Scientist: How does a small protein grip a surface that mixes greasy aromatic rings with charged side chains and exposed backbone? That is the problem at this site on the heme-degrading monooxygenase HmoA from Luteibacter.

The target sequence is: MTTPSDPNDSPTPPTPAPGFAVIYRWRIHAGREADFVAAWSRITGLLKSERGSLGARLHRGQDGIWYSYAQWSTEAARAEAFSLGPVDEAAQAVMKDAIAESFPEIPLEPVVDLLIRA

The starting minibinder is: QVRYSREAVEEAERIVERYLRKARREGISREDLIEVFIELMRVFPSGFNFEDLPPKILRNLEELRRRLR

Modelled complex:
């Protein structure tokens, strides 16, 4: 007799709670914004699916600086992810070429999360 | 080609050399290698690409990886 075999019979493991977040800040070369967004999205998607990222959001600031908020379970989880080298060398090259200026990261300790989830 | 301040490069060299001295003496753990990357990420600007580090630092990072216990 067939027993139903769901490839995901076990419940999806809970997403780890974020224990570390970081804000990245850049100026992007004029005319390269679409290239930057595509490369950033590709890299971030792979970090999320393959390297333990808990997601990120990219913002264009009214001050002309671009801001990315990214979250991880721990600072060590982020460091381990990056210790493995680039997730996509071509996308990383495009992202780097689009960046006119990088500012120091702002590490954050998440305290309360009241974001609306879809 | 990425340009980094001389001060940041020198600090990165000191970080990696400190861990390399430990690694040569007794090997290093996975946790030590993660700590190297935590410290390096604190030295460089946002979106830093480790591939663009000076060749000496890259060679030393490879030696660290070879000495994982």
């Amino acid at each position: 007799m067939t027993t139903p075999s769901d490839p995901n019979d076990s419940p999806t493991p809970p997403t780890p709670a974020p224990g570390f977040a970081v804000i990245y800040r850049w100026r992007i070369h004029a005319g390269r914004e679409a290239d930057f967004v595509a490369a950033w999205s590709r890299i971030t998607g792979l970090l999320k699916s393959e390297r333990g990222s808990l997601g990120a959001r990219l913002h264009r600031g009214q001050d002309g600086i671009w801001y990315s908020y990214a979250q991880w379970s721990t600072e060590a989880a982020r460091a381990e992810a990056f210790s493995l080298g680039p997730v996509d060398e071509a996308a990383q090259a495009v992202m780097k070429d689009a960046i006119a200026e990088s500012f120091p990261e702002i590490p954050l300790e998440p305290v309360v999360d009241l974001l609306i989830r879809a | 080609q990425v340009r980094y301040s001389r001060e940041a490069v020198e600090e990165a060299e000191r970080i990696v050399e400190r861990y390399l001295r430990k690694a040569r003496r007794e090997g290093i753990s996975r946790e030590d290698l993660i700590e190297v990357f935590i410290e390096l990420m604190r030295v460089f600007p946002s979106g830093f690409n480790f591939e663009d580090l000076p060749p000496k630092i890259l060679r030393n990072l490879e030696e660290l990886r070879r000495r994982l216990r």

Colleague: It has to bury nonpolar surface while finding partners for the polar groups it covers. All the structures here are computed, and each change in binding reflects how a prediction model rates that variant's interface, with nothing measured.

Scientist: The first step makes the binder swaps Arg42Gln and Asp52Glu. The old residues form salt bridges with target Glu75 and Lys96, respectively. What happens?

Colleague: Predicted binding is reduced, so the starting sequence remains the working design. The variant cannot be placed reliably. Losing the positive charge facing Glu75 is a plausible cause, though the two swaps aren't separated.

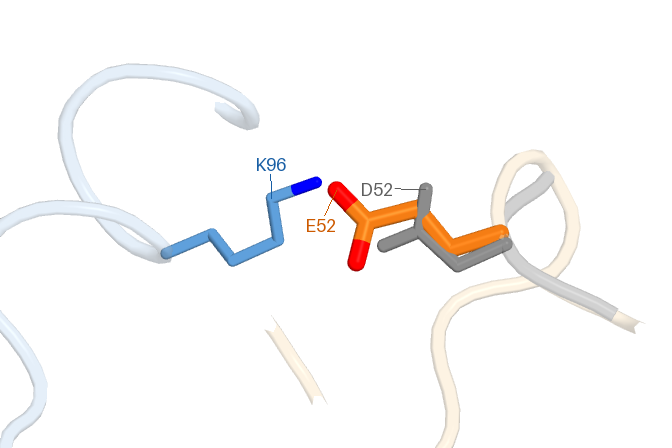
Asp52Glu laid onto the earlier pose near target Lys96, with the old side chain gray, the new one orange and target residues blue. These views use one predicted model apiece and draw its polar contacts as dashes; only those that persist from model to model count as bonds in the text.

Scientist: What about Phe37Tyr with Ser46Tyr? Phe37, on the second helix, lies against target Ala79, Phe82 and Ser83. Ser46, in the following loop, touches target Tyr24 and hydrogen-bonds to the Phe103 backbone.

Colleague: This ranks better, and both swaps are carried forward. Tyr37 keeps the same neighbours, while Tyr46 rests along target Ser102, Phe103 and Pro104. Binder Arg30 gains a hydrogen bond to target Ser83 as binder Arg65 loses one. The broader surface of Tyr46 may help, but either tyrosine could be responsible.

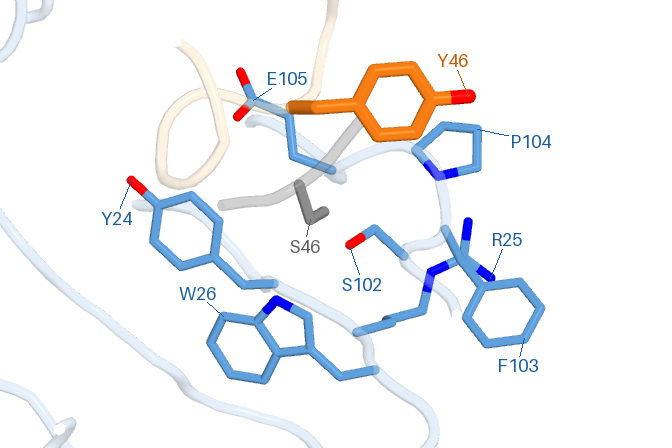
Ser46Tyr beside target Tyr24, Ser102, Phe103 and Pro104.

Scientist: Now take Ile34Lys and Tyr37Gln. Ile34 meets target Ala76 and Glu80, and Tyr37 covers Ala79, Phe82 and Ser83.

Colleague: Predicted affinity is lower. The binder sits differently, and neither new residue holds a lasting contact. Flexible polar side chains probably match this helix's alanines and phenylalanine poorly.

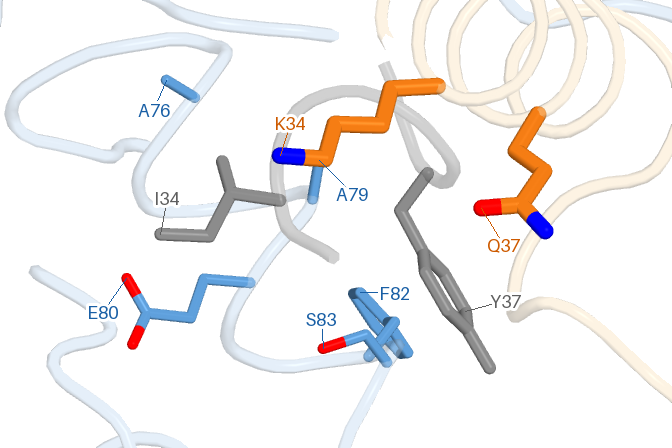
Ile34Lys and Tyr37Gln with target Ala76, Ala79, Glu80, Phe82 and Ser83.

Scientist: And Pro45Val with Tyr46Glu? Pro45 touches target Glu105, and their backbones share a hydrogen bond. Tyr46 lines target Ser102 through Pro104.

Colleague: That ranks far worse. Val45 touches target Pro107 instead, and Glu46 has no stable partner. Binder Gly47 also loses its backbone hydrogen bond to target Glu105. Removing both a rigid proline and an aromatic ring likely unsettles the loop.

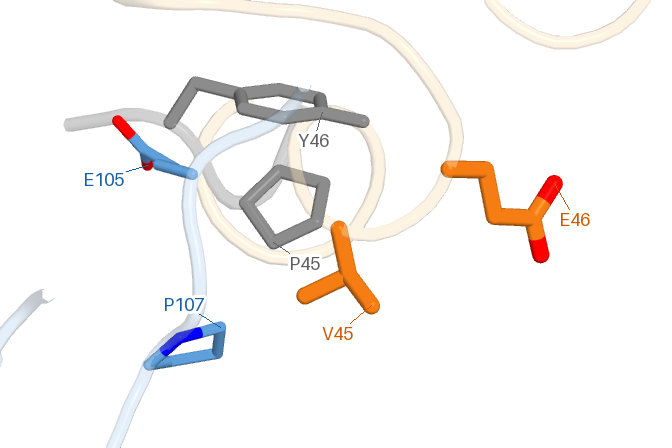
Pro45Val and Tyr46Glu near target Glu105 and Pro107, with the old binder laid onto the new pose.

Scientist: How do Tyr46Phe and Phe48Arg fare? Tyr46 has those same contacts. Phe48 nestles among target Tyr24, Trp26, Leu47, Phe82 and Met95, with a backbone hydrogen bond to Gln92.

Colleague: The variant is predicted to bind more weakly. Phe46 preserves the tyrosine's contacts, but Arg48 retains only target Tyr24, Trp26 and Phe82. Putting a charge in a hydrophobic pocket seems the likelier cost.

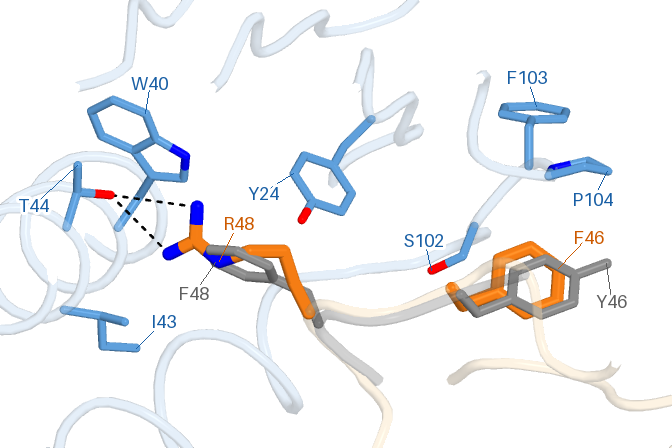
Phe48Arg and Tyr46Phe with target Tyr24, Trp40, Ile43 and Phe103.

Scientist: This step pairs Pro45Asp with Asp52Gln, changing the proline against target Glu105 and the aspartate bridging to target Lys96.

Colleague: The predicted effect is strongly negative. Asp45 touches target Pro104 and Glu105 without the backbone hydrogen bond, and Gln52 only grazes target Ser102. Binder Tyr46 loses contact with Ser102 and Phe103. An acid beside Glu105 may push the loop out of place, although the other swap could contribute.

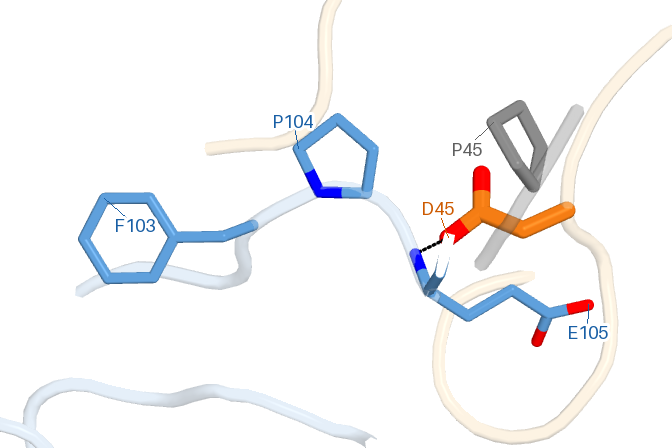
Pro45Asp beside target Phe103, Pro104 and Glu105.

Scientist: What of Tyr37Lys and Phe48Trp? One old ring covers target Ala79, Phe82 and Ser83, and the other occupies the pocket by target Tyr24 and Trp26.

Colleague: Predicted binding is reduced. The binder adopts another pose, with Lys37 lacking a consistent contact and Trp48 lying against target Phe82, Gly85, Pro86 and Gln92. Tryptophan may be too bulky for the pocket, or losing the ring at 37 may let the binder move.

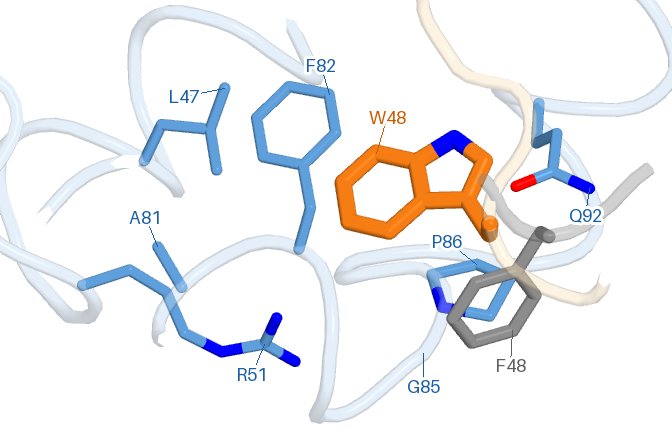
Phe48Trp near target Phe82, Gly85, Pro86 and Gln92, with the old binder laid onto the new pose.

Scientist: What does Arg42His do alone? The arginine forms the salt bridge with target Glu75.

Colleague: Predicted affinity is much lower, and no dependable binding arrangement emerges. This single swap isolates position 42. Histidine is shorter and mostly neutral, so it probably cannot supply the reach and charge that suit Glu75.

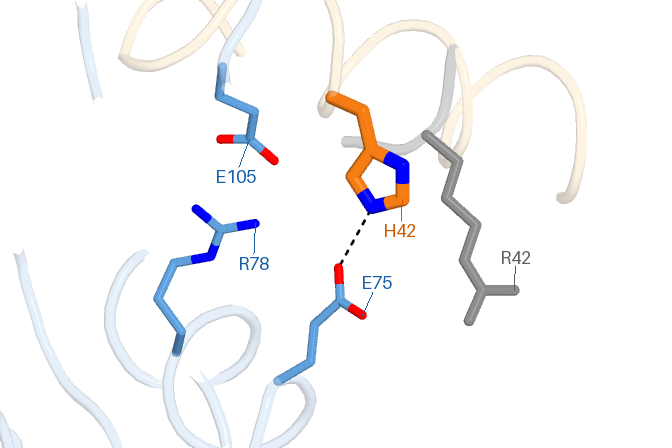
Arg42His with target Glu75, Arg78 and Glu105.

Scientist: Consider Gln1Met and Phe48Met. Gln1 pairs its backbone with that of target Ala100, and Phe48 sits in the hydrophobic pocket.

Colleague: The pair ranks far worse. Met1 keeps the backbone bond, whereas Met48 makes no persistent contact, and binder Arg30 loses its hydrogen bond to target Ser83. This suggests the pocket needs the shape of a flat ring as well as hydrophobicity.

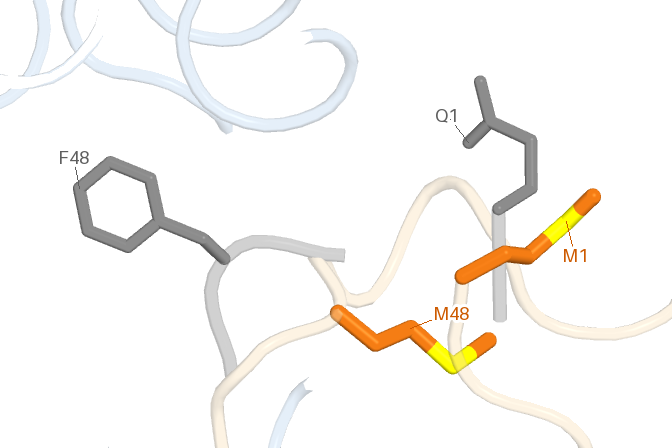
Phe48Met and Gln1Met, with the old binder laid onto the new pose and no target residue close enough to draw.

Scientist: And Tyr46Phe with Phe48Glu? Again, the old rings lie along target Ser102 through Pro104 and inside the pocket.

Colleague: Predicted binding is greatly reduced. The pose shifts, putting Phe46 against target Tyr24, Trp26 and Phe82, while Glu48 hydrogen-bonds to target Ser102. Binder Pro45 and Gly47 lose their bonds to target Glu105. The pocket appears to reject the acid and take the nearby ring, at the expense of the loop's alignment.

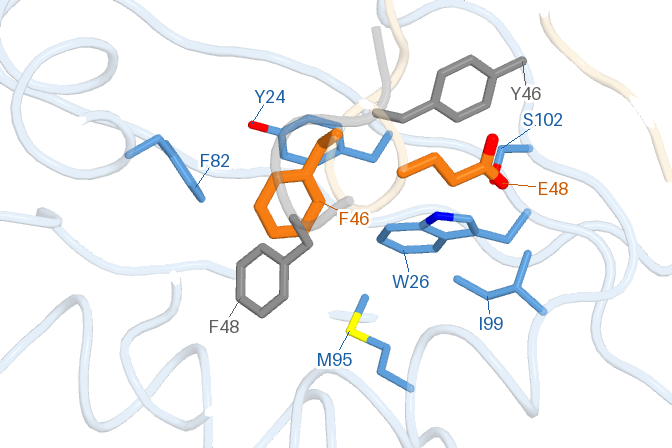
Phe48Glu and Tyr46Phe near target Tyr24, Trp26, Phe82 and Ser102, with the old binder laid onto the new pose.

Scientist: On the second helix, what about Met41Gln and Arg42Tyr? Met41 leans on target Phe82, and Arg42 pairs with target Glu75.

Colleague: This variant is predicted to bind far more weakly. Its placement is too uncertain to read contacts from. Losing the salt bridge would fit the histidine result, and a more polar residue at 41 may add to the cost.

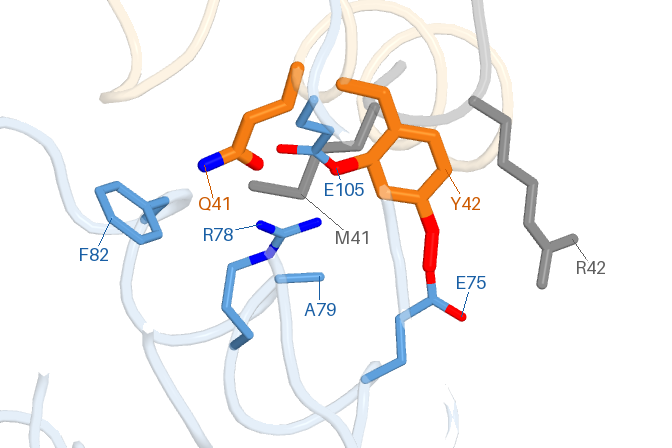
Met41Gln and Arg42Tyr with target Glu75, Arg78 and Phe82.

Scientist: Then come Ile38Gly and Arg65Gln. Ile38 covers target Glu75, Ala76 and Ala79, while Arg65 just brushes target Ser83.

Colleague: Predicted affinity is far lower, again without a trustworthy pose. Glycine removes a nonpolar side chain and tends to destabilize helices, making it the likelier cause, though it isn't tested alone.

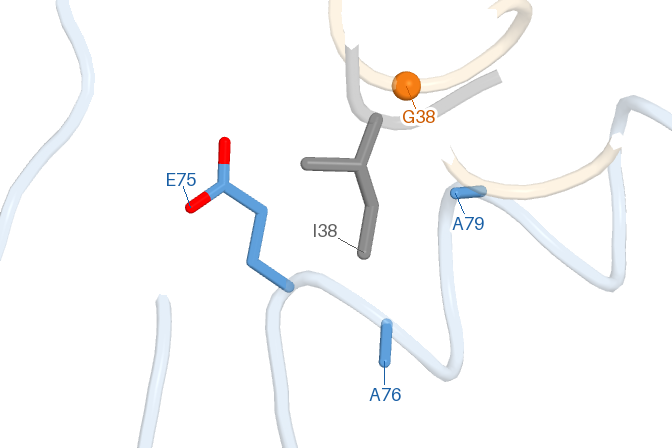
Ile38Gly opposite target Glu75, Ala76 and Ala79.

Scientist: What follows from Tyr46Asn and Glu51Leu? Tyr46 runs along target Ser102 through Pro104, and Glu51, in the same loop, touches target Pro86.

Colleague: The design ranks worse. Asn46 hydrogen-bonds to the target's Phe103 backbone, as the original serine does, and Leu51 meets target Gln92 and Lys96. Binder Pro45 no longer rests against target Glu105. A hydrogen bond perhaps cannot replace the ring's broad contact.

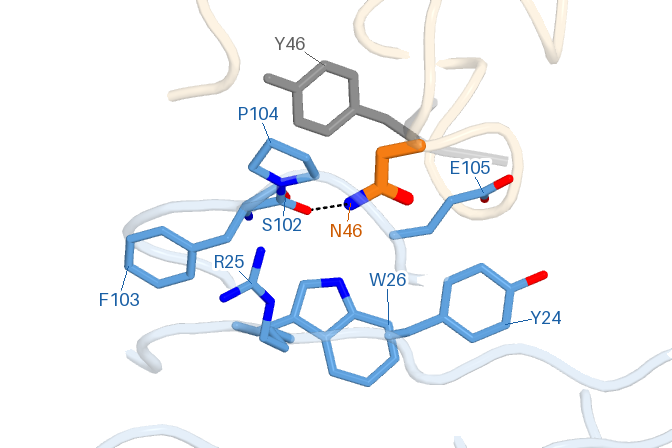
Tyr46Asn beside target Tyr24, Ser102, Phe103 and Pro104.

Scientist: How about Arg42Lys with Pro45Val? The old residues provide the bridge to target Glu75 and a backbone bond to target Glu105.

Colleague: There is a large negative effect on predicted binding. In a different pose, Lys42 bridges to Glu105 and touches target Tyr24 and Phe82, and Val45 also meets Phe82. Keeping the positive charge is apparently insufficient, at least when the proline goes too.

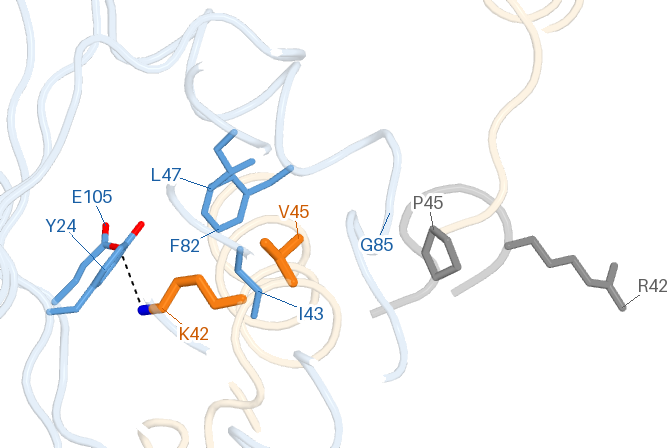
Pro45Val and Arg42Lys near target Tyr24, Phe82 and Glu105, with the old binder laid onto the new pose.

Scientist: And Glu51Asp by itself, shortening the acid that touches target Pro86?

Colleague: Predicted binding is essentially unchanged, so the working design keeps Glu51. Asp51 hydrogen-bonds to target Gln92, presumably trading one modest contact for another.

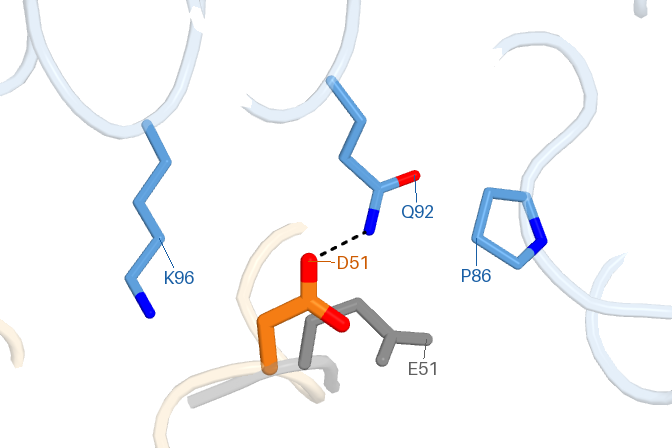
Glu51Asp with target Pro86, Gln92 and Lys96.

Scientist: This step combines Leu33Glu and Arg42His. Leu33 rests against target Ser83, and Arg42 bridges to target Glu75.

Colleague: It ranks far worse, and the binder's position is unresolved. Arg42His causes a large drop alone, so this says little about Glu33.

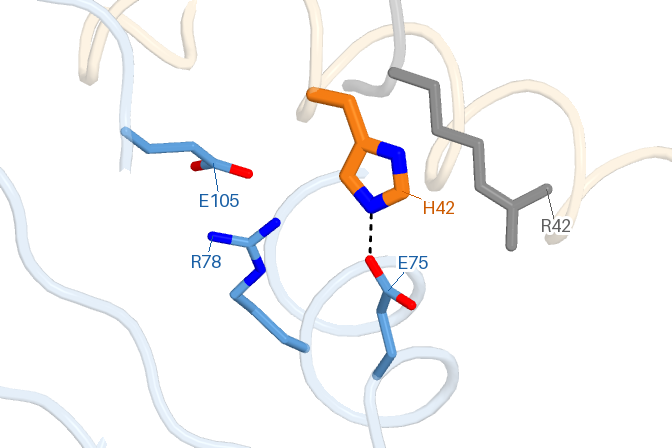
Arg42His near target Glu75, Arg78 and Glu105.

Scientist: What about Asp52His alone? That loop aspartate forms the salt bridge with target Lys96.

Colleague: Predicted binding is improved, and His52 joins the working design. It lies against Lys96. Binder Asn49 gains a hydrogen bond to target Trp26 and binder Glu51 gains one to target Gln92, although binder Phe48 loses touch with target Phe82. Ring contact and a small loop adjustment seem to outweigh the salt bridge.

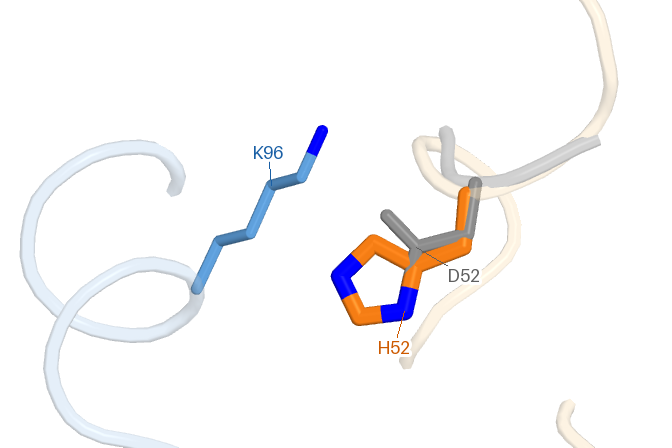
Asp52His beside target Lys96.

Scientist: And Arg3Asn with Glu51Asp? Arg3 has no regular target partner, while Glu51 now touches and hydrogen-bonds to target Gln92.

Colleague: This design is predicted to bind more tightly, and both swaps are kept. Asn3 also lacks a regular partner, and Asp51 only skims target Gln92 and Lys96, so their own contacts don't explain the gain. Binder Val2 now settles against target Ile99, Ala100 and Glu101, suggesting an indirect effect. Glu51Asp alone is neutral beside Asp52, but it may behave differently beside His52, so neither swap gets sole credit.

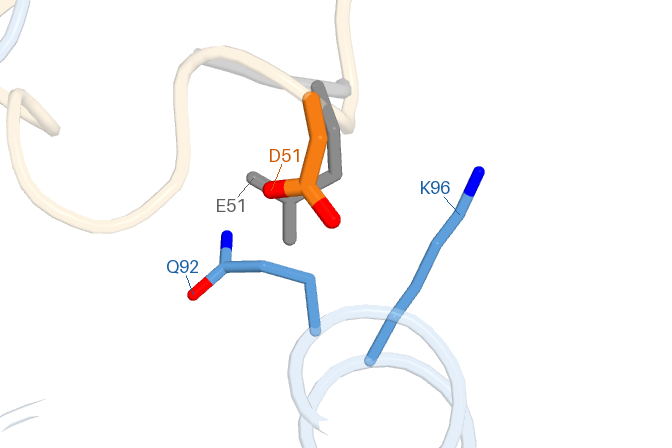
Glu51Asp near target Gln92 and Lys96.

Scientist: Which design comes out best overall?

Colleague: That one, carrying Arg3Asn, Phe37Tyr, Ser46Tyr, Glu51Asp and Asp52His. It ranks far better than the start, and its interface is predicted with confidence.

Its sequence is: QVNYSREAVEEAERIVERYLRKARREGISREDLIEVYIELMRVFPYGFNFDHLPPKILRNLEELRRRLR

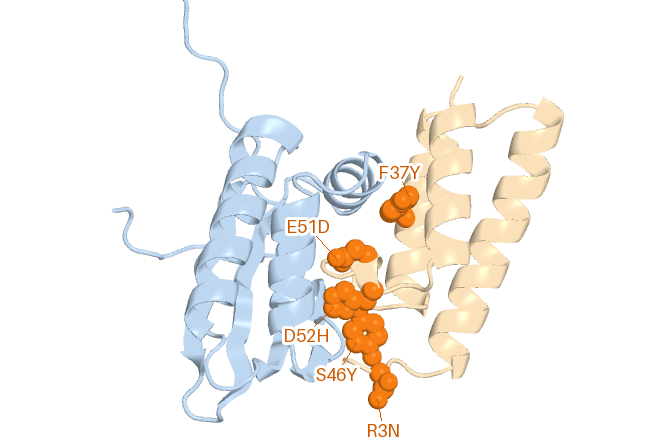
The final complex, with the target pale blue, the binder pale orange and side chains that differ from the start as orange spheres.

Scientist: So what does this target want from a binder?

Colleague: The predictions favor a helix presenting nonpolar and aromatic side chains, here Ile34, Tyr37, Ile38 and Met41, to the target helix around Ala76, Ala79 and Phe82. Beside them, binder Arg42 reaches target Glu75, and every variant replacing it ranks worse.

In the binder's loop, they favor Pro45 and Gly47 making backbone bonds to target Glu105, a tyrosine at 46 along target Ser102 through Pro104, and a phenylalanine at 48 among target Tyr24, Trp26, Ile43 and Met95. At binder position 52, histidine is preferred to aspartate against target Lys96.

They disfavor charged, flexible polar or glycine replacements on the helix's nonpolar face, loss of the proline, acids at 45 or 46, and charged, floppy or oversized residues at 48. Those warnings rest on paired swaps, so they are less certain than the preferences at 42 and 52.